# Editing a nanobody against a DUF3530 domain-containing protein

The target is a DUF3530 domain-containing protein from Gammaproteobacteria, possibly a single domain of it.

Target sequence: MRKQIVGCLLSVSILMGHEVLASDLEKEKRWADQVVDALMDGEEHYLNDGKSDFLSLVTENAEGDTPYGAVVMHGSGVHPNWSTIVQPLRVGLTEQGWHTISIQMPVLANDATHDEYTEVFPEVPARIDAAIKYLKEEMDVKRVVLIAHSLGSSMTAYHLSLNKPEVDGFVAIGMGGGGSAPERNTLEHLKKIDMPMLDLFGSDDLESVTKSSLARKESQSHNAAYEQVVEEGADHFFDGEEDALLNHVTNWLTKQKTSWQ

Starting nanobody: EVQLLESGGGEVQPGGSLRLSCAASGFISPYDQLSWYRQAPGKQREWVSVIIGGSETYYAESVKGRFTISRDNAKNTLYLQMSSLRAEDTAVYYCARNRIFLEEDGDPSWGQGTLVTVKP

Folding the sequences together gives this model.
């Protein structure tokens, strides 16, 4: 009797589910369905990171064609249309001459610990690269900026330091000092990042962000195109300060456009 | 350190309703991730619902449309309004608070649980 047929299929499924990815793809799917159902601006577009499809939200520049594109990345445990930081920027920048693509960063289950998120960092580079490729190849973008919030900014710094993708700027919002694991060591990653960078945070941000601000600035001491900006009164999510958030990012982007001419 | 205490469990007929409460002692940030989990006899604990950032709510597919998570900041209390209850909803329900969303180190805080039994 072939007892192995069902057992083989179950074994393969179990092994693949436990050994292939650290991220929680079922959570991503649940969030993607709800995000898409409620979407008011832009359109859904699934990208592939070489292992799975993941949600992106593509929003075209309001005035049509533009050579400028931004990849927008959320923090831990949320989604590409998150109401703070992400949604204001992915929509607001399209009124400022930019195409935007907001992508689903890898996430873990809702009871995951901060340390467990280290396990998803290796999944990040392929997702960012797929977004860059989409902007350049499908939207004819010539200048790409990476814009990332919180843990997403640490994930982006990891990719920028390790792989040196061809992008034209980095905006970190609410970036912390990171941790001791090699993937999480944001200060060491920053020492290797040479592109123009905006390091934006609020005076009322998390202790991990405000107390590491000087160390982050020191890690970028080699970069003449680094700017650190503190918004007085803003918290980690710029709640109630969305206009200030958009203005700081837009002002910095305008400086970069001038330098690209 | 936050302590969480669930209440409101009990026995209910199929199709019935219950409201679970989770009272917190200590500070809960509006940005904390507040969740309900449940564990049926002989099963692994499963996620039920989460409220993030004080207002964004998400649900497991098995409870979507029947359960509603909410919080009352003045009472420092998390709620789960359960309706259209079914036998498979029988479980011990736990509330949890996680700060992973804020990039800060820390384990989730868990309540002791409250039993919900849906009778045949």
């Amino acid at each position: 009797m072939r007892k192995q047929i069902v057992g083989c299929l179950l074994s393969v499924s179990i092994l693949m589910g436990h050994e292939v990815l650290a991220s929680d793809l079922e959570k991503e799917k649940r969030w993607a369905d709800q995000v898409v159902d409620a979407l008011m601006d832009g359109e859904e577009h699934y990208l592939n990171d070489g292992k799975s499809d993941f949600l992106s939200l593509v929003t075209e520049n309001a005035e049509g064609d533009t050579p400028y594109g931004a990849v927008v990345m959320h923090g831990s445990g949320v989604h590409p249309n998150w109401s703070t930081i992400v949604q204001p920027l992915r929509v607001g920048l399209t009124e400022q001459g930019w195409h935007t693509i907001s992508i689903q960063m890898p996430v873990l289950a809702n009871d995951a610990t901060h340390d467990e998120y280290t396990e998803v960092f290796p999944e990040v580079p392929a997702r960012i690269d797929a977004a860059i490729k989409y902007l350049k190849e499908e939207m004819d973008v010539k200048r790409v900026v990476l814009i990332a919030h919180s843990l997403g900014s640490s994930m982006t710094a990891y990719h920028l330091s390790l792989n040196k993708p061809e992008v034209d700027g980095f905006v970190a919002i609410g970036m912390g000092g990171g941790g001791s694991a090699p993937e999480r060591n944001t200060l060491e990653h920053l020492k290797k990042i040479d592109m123009p960078m905006l390091d934006l945070f609020g005076s009322d941000d998390l202790e991990s962000v405000t107390k590491s601000s000087l160390a982050r600035k020191e890690s970028q001491s080699h970069n003449a195109a680094y700017e650190q900006v503190v918004e007085e009164g803003a918290d980690h999510f710029f709640d109630g300060e969305e206009d200030a958030l958009l203005n700081h990012v837009t002002n910095w982007l305008t400086k970069q456009k001038t330098s690209w001419q | 350190e936050v302590q969480l205490l669930e209440s409101g469990g009990g026995e209910v007929q199929p199709g019935g309703s219950l409201r679970l409460s989770c009272a917190a002692s200590g500070f809960i940030s509006p940005y904390d991730q507040l969740s309900w989990y449940r564990q049926a006899p002989g099963k692994q604990r499963e996620w039920v619902s989460v409220i993030i950032g004080g207002s964004e709510t998400y649900y497991a597919e098995s409870v979507k449309g029947r359960f509603t998570i909410s919080r009352d900041n003045a009472k420092n209390t998390l709620y789960l309004q359960m309706s259209s209850l079914r036998a498979e909803d029988t479980a011990v329900y736990y509330c949890a608070r996680n700060r992973i969303f804020l990039e800060e180190d820390g384990d989730p805080s868990w309540g002791q649980g409250t039993l919900v039994t849906v009778k045949p």

Numbering is sequential along each chain and follows no antibody scheme. The target's site combines aromatic surfaces (W31, W82, F237), histidines (H79, H114) and a polar loop around D111. The nanobody meets it with all three CDRs and part of its framework. All structures and outcomes here are computed predictions, untested by experiment. Each candidate is compared with its parent, the best design so far.

## V50N + F101N + D105S

If V50N + F101N + D105S is introduced, binding is predicted to weaken. In the parent, CDR3's F101 sits against target V78, W82 and F237, while binder V50 and D105 only graze the target. Losing that ring may be costly, but the candidate has no reliable pose to confirm this. The parent stays.

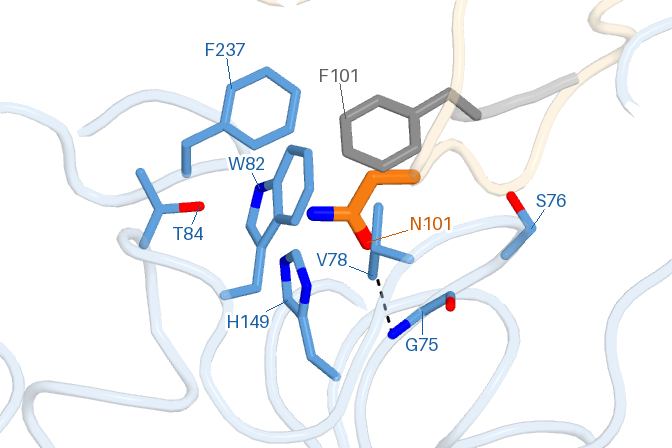
F101N near target V78, W82 and F237, with the old side chain gray, the new one orange and target residues blue. Each close-up shows one of several predicted models, with close polar atoms joined by dashes; some don't hold up in repeat predictions, and the text doesn't count them.

## Y58F + F101Y + E103D

Incorporating Y58F + F101Y + E103D boosts predicted affinity. In CDR2, F58 loses a hydrogen bond to target H79 but still covers target W31 and Q34. Binder Y101 leaves the hydrophobic patch, its backbone bonding to target S76 and S150. The shorter D103 trades a hydrogen bond with target S154 for bonds to the backbone of target G177 and G178. CDR3 may be better seated, though no single edit can take credit. This becomes the parent.

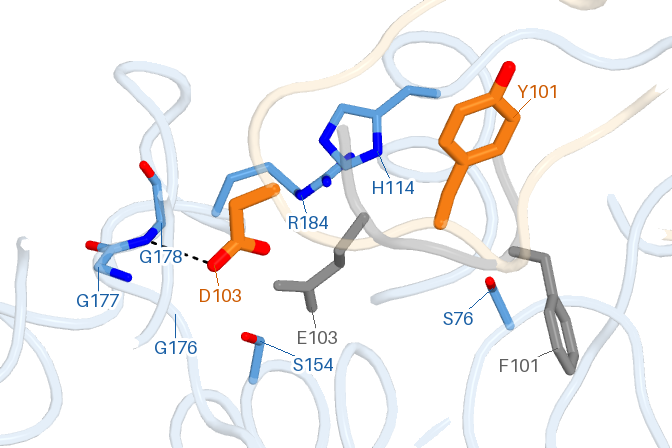
E103D and F101Y with target S76, H114, S154, G177 and G178.

## I52L + I100L

I52L + I100L is expected to improve binding. In CDR2, L52 keeps target W31 but leaves W82, while CDR3's L100 rests on target F237 as isoleucine does. Binder E56 and D107 gain contact with target H79 and H114, respectively, although other CDR3 hydrogen bonds disappear. Moving the side-chain branch may let the loops settle differently. Both edits carry forward.

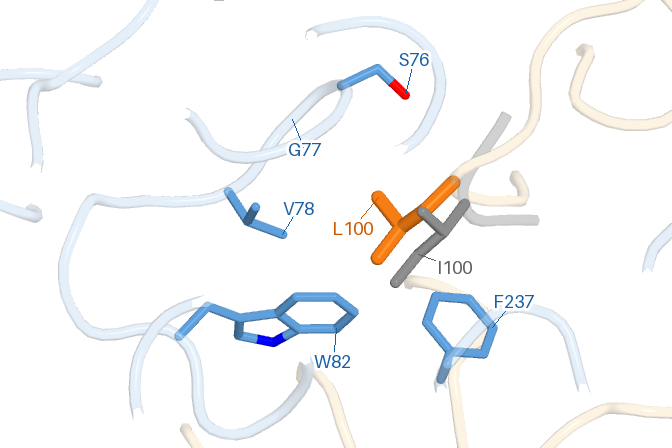
I100L with target S76, V78, W82 and F237.

## L52I + Y101F

The model says L52I + Y101F leaves the interface about as strong. Binder I52 regains target W82, and F101 lies against target T113 and H114, whereas the parent's tyrosine only brushes target S76. Binder D107 loses its packing against target H114, so gains and losses may cancel. Neither reversion is kept.

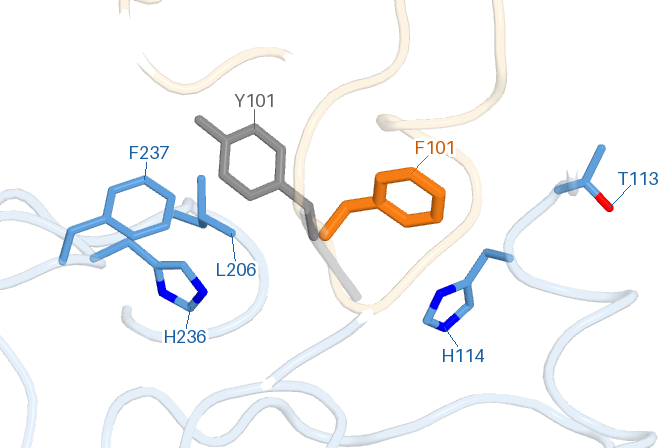
Y101F with target T113, H114, L206, H236 and F237.

## L52A + F58Y + P108Y

With L52A + F58Y + P108Y, binding is predicted to weaken sharply. The parent's L52 and F58 cover target W31, and CDR3's P108 fits against target D111, A112 and T113. The candidate cannot be placed with confidence. Alanine may leave a gap, and tyrosine at 108 may crowd the target loop. The parent stays.

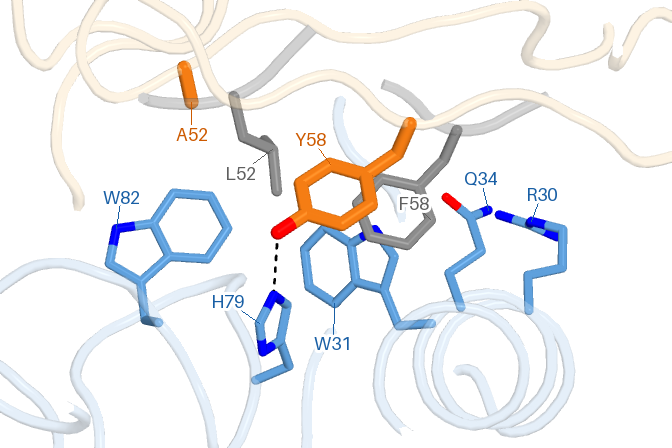
F58Y and L52A with target W31, Q34, H79 and W82.

## P30K + G53P + G106V

Incorporating P30K + G53P + G106V hardly alters predicted affinity. In CDR1, K30 forms salt bridges with target D235 and D239, where proline has no lasting contact. Binder P53 meets target W82 more fully than glycine, and position 106 remains free. However, the pose shifts, and binder Y31 and L102 lose packing, perhaps offsetting the salt bridges. The edits are dropped.

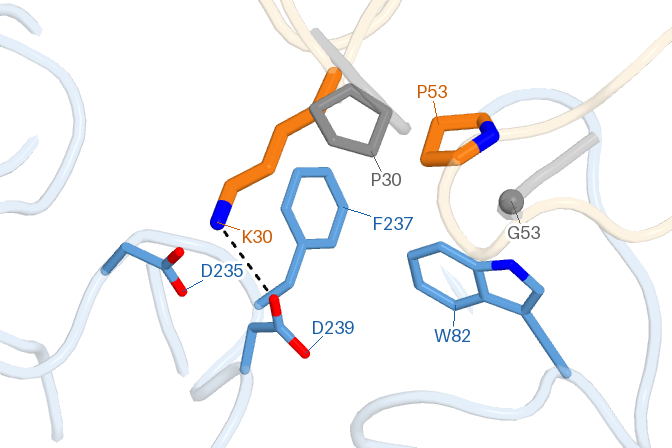
G53P and P30K with target W82, D235, F237 and D239.

## Y31A + L52D

Y31A + L52D is expected to weaken binding. CDR1's Y31 lies against target T84, F237 and D239 and hydrogen-bonds to D239; alanine retains only F237. Binder D52 touches target W82 instead of W31. Lost ring packing and a charge beside tryptophans are both plausible costs. The parent stays.

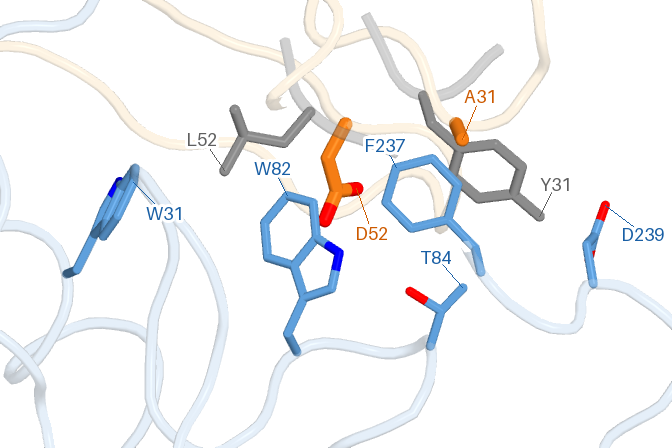
Y31A and L52D with target W31, W82, T84, F237 and D239.

## Q33K + F58Y

The model says Q33K + F58Y weakens the interface. CDR1's Q33 only skims the target, whereas K33 hydrogen-bonds to target N110 but approaches the like charge of target K27. Binder Y58 keeps phenylalanine's contacts. The pose shifts and CDR3 loses hydrogen bonds to target H114 and R184. Repulsion could be responsible, though the lysine is not tested alone. Neither edit is kept.

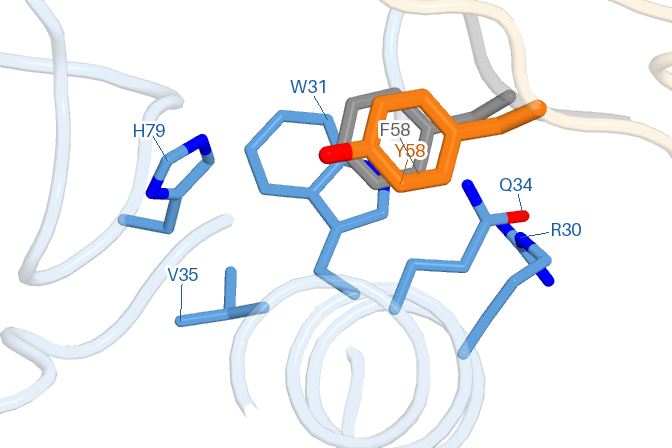
F58Y with target R30, W31, Q34 and H79.

## Y31L + L102R

If Y31L + L102R is introduced, predicted binding falls steeply, and no dependable pose emerges. Leucine cannot reproduce binder Y31's hydrogen bond to target D239. In CDR3, a long, charged arginine replaces the leucine nestled against target S150 and L151, where it may fit poorly. The parent stays.

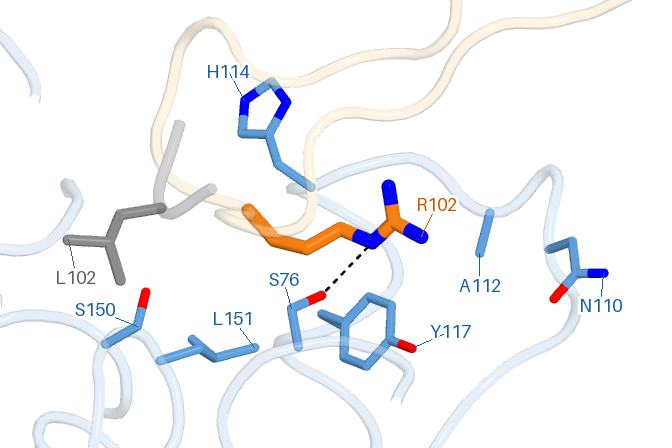
L102R with target H114, Y117, S150 and L151.

## G53I + E56Q + F58T

Incorporating G53I + E56Q + F58T greatly reduces predicted affinity. These CDR2 edits add bulk near target W82, neutralize the partner of target H79 and remove the ring covering target W31 and Q34. Any could hurt, and the candidate's placement is too uncertain to tell which. All are discarded.

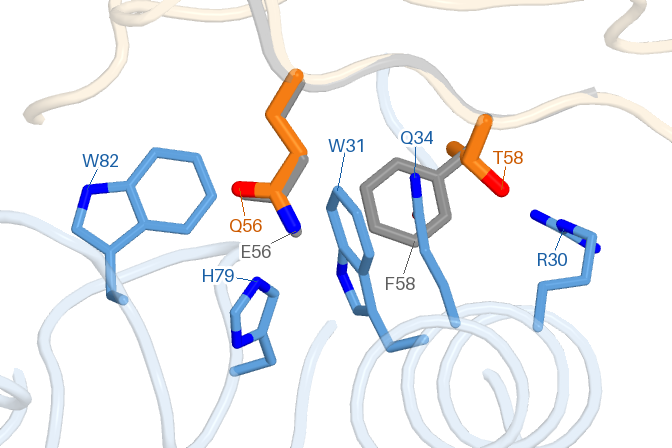
E56Q and F58T with target W31, Q34, H79 and W82.

## L102P

L102P is expected to leave binding about as is. Leucine contacts target S150 and L151, with a backbone hydrogen bond to R184; proline instead meets target L206 and H236, with a backbone bond to S208. Other CDR3 contacts come and go, suggesting a comparable alternative arrangement. The parent keeps leucine.

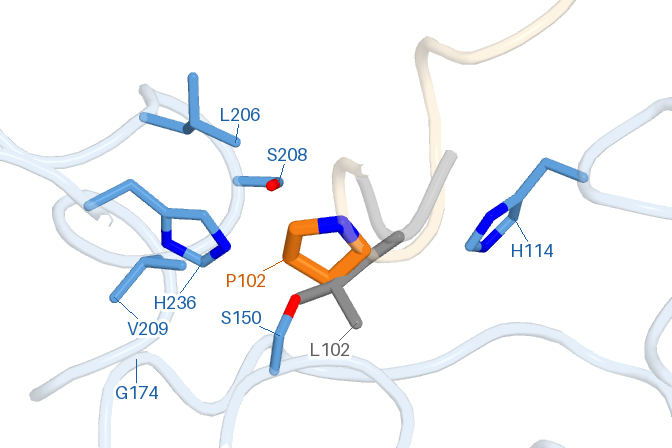
L102P with target S150, L206, S208 and H236.

## L100K + D103H + E104N

The model says L100K + D103H + E104N severely weakens the interface, leaving no trustworthy pose. In the parent, these residues contact target F237, S208 and H114, respectively. Putting a charge in a hydrophobic contact while removing two acidic side chains may unseat CDR3. The parent stays.

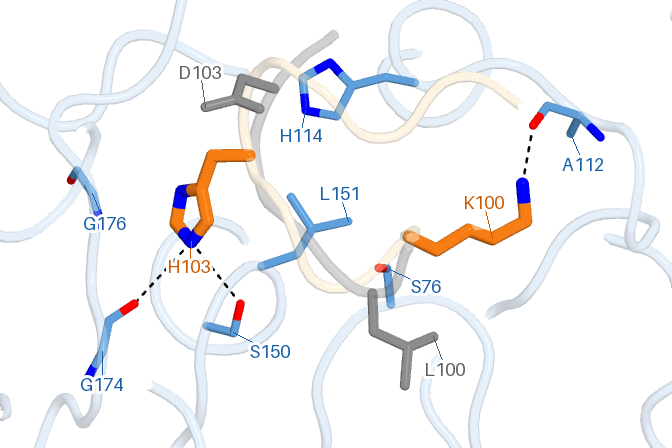
L100K and D103H with target S76, H114, S150 and L151.

## Y31Q

With Y31Q, predicted binding stays about the same. Glutamine retains target F237 but loses tyrosine's contacts with target T84 and D239. Those contacts therefore seem dispensable, hinting that L52D and L102R contribute to the earlier losses, although glutamine may behave differently from alanine or leucine. The parent keeps tyrosine.

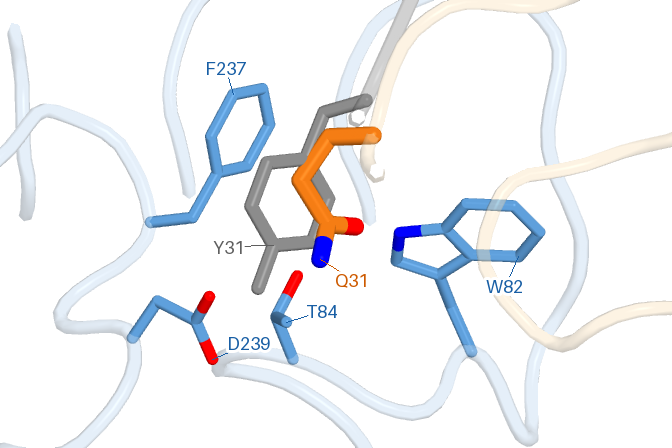
Y31Q with target W82, T84, F237 and D239.

## S55G

Incorporating S55G boosts predicted affinity. Neither residue at this CDR2 position touches the target consistently, so contacts do not explain the gain. Glycine may ease the loop's turn by allowing backbone angles unfavorable for serine. The edit is kept.

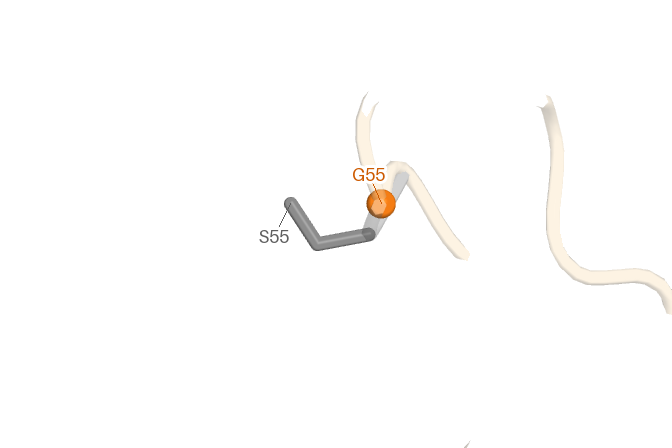
S55G, with no target residue close enough to be drawn.

## Y58F + F101Y + E103D + I52L + I100L + S55G

The best design overall carries these six edits. It is predicted to bind far better than the start, with moderate confidence in its interface.

Final nanobody: EVQLLESGGGEVQPGGSLRLSCAASGFISPYDQLSWYRQAPGKQREWVSVILGGGETFYAESVKGRFTISRDNAKNTLYLQMSSLRAEDTAVYYCARNRLYLDEDGDPSWGQGTLVTVKP

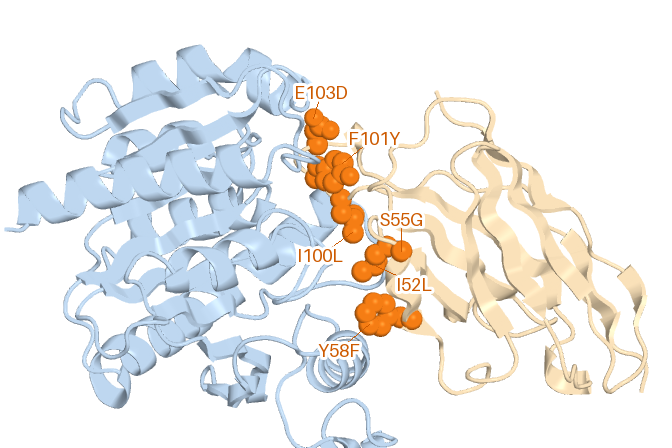
The final complex, with the target pale blue, the binder pale orange and side chains that differ from the start as orange spheres.

## What this target wants from a binder

In CDR2, the predictions favor leucine or isoleucine at 52 and phenylalanine at 58 against target W31, with E56 bonding to target H79 and glycine at the non-contacting position 55. Binder Y37, P108 and W110 hold the loop around target D111.

In CDR3, they favor leucine at 100, an aromatic ring at 101 and leucine or proline at 102. The final Y101 lies against target L206, H236 and F237, while the acidic binder residues D103 and D107 hydrogen-bond to target S208 and H114, respectively. In CDR1, position 31 accepts tyrosine or glutamine.

The predictions disfavor candidates with positive charge at binder 33, 100 or 102, alanine or aspartate at 52, small polar residues at 58 or 101, or tyrosine at 108. Each of these cautions comes from combined edits, so individual blame remains an inference.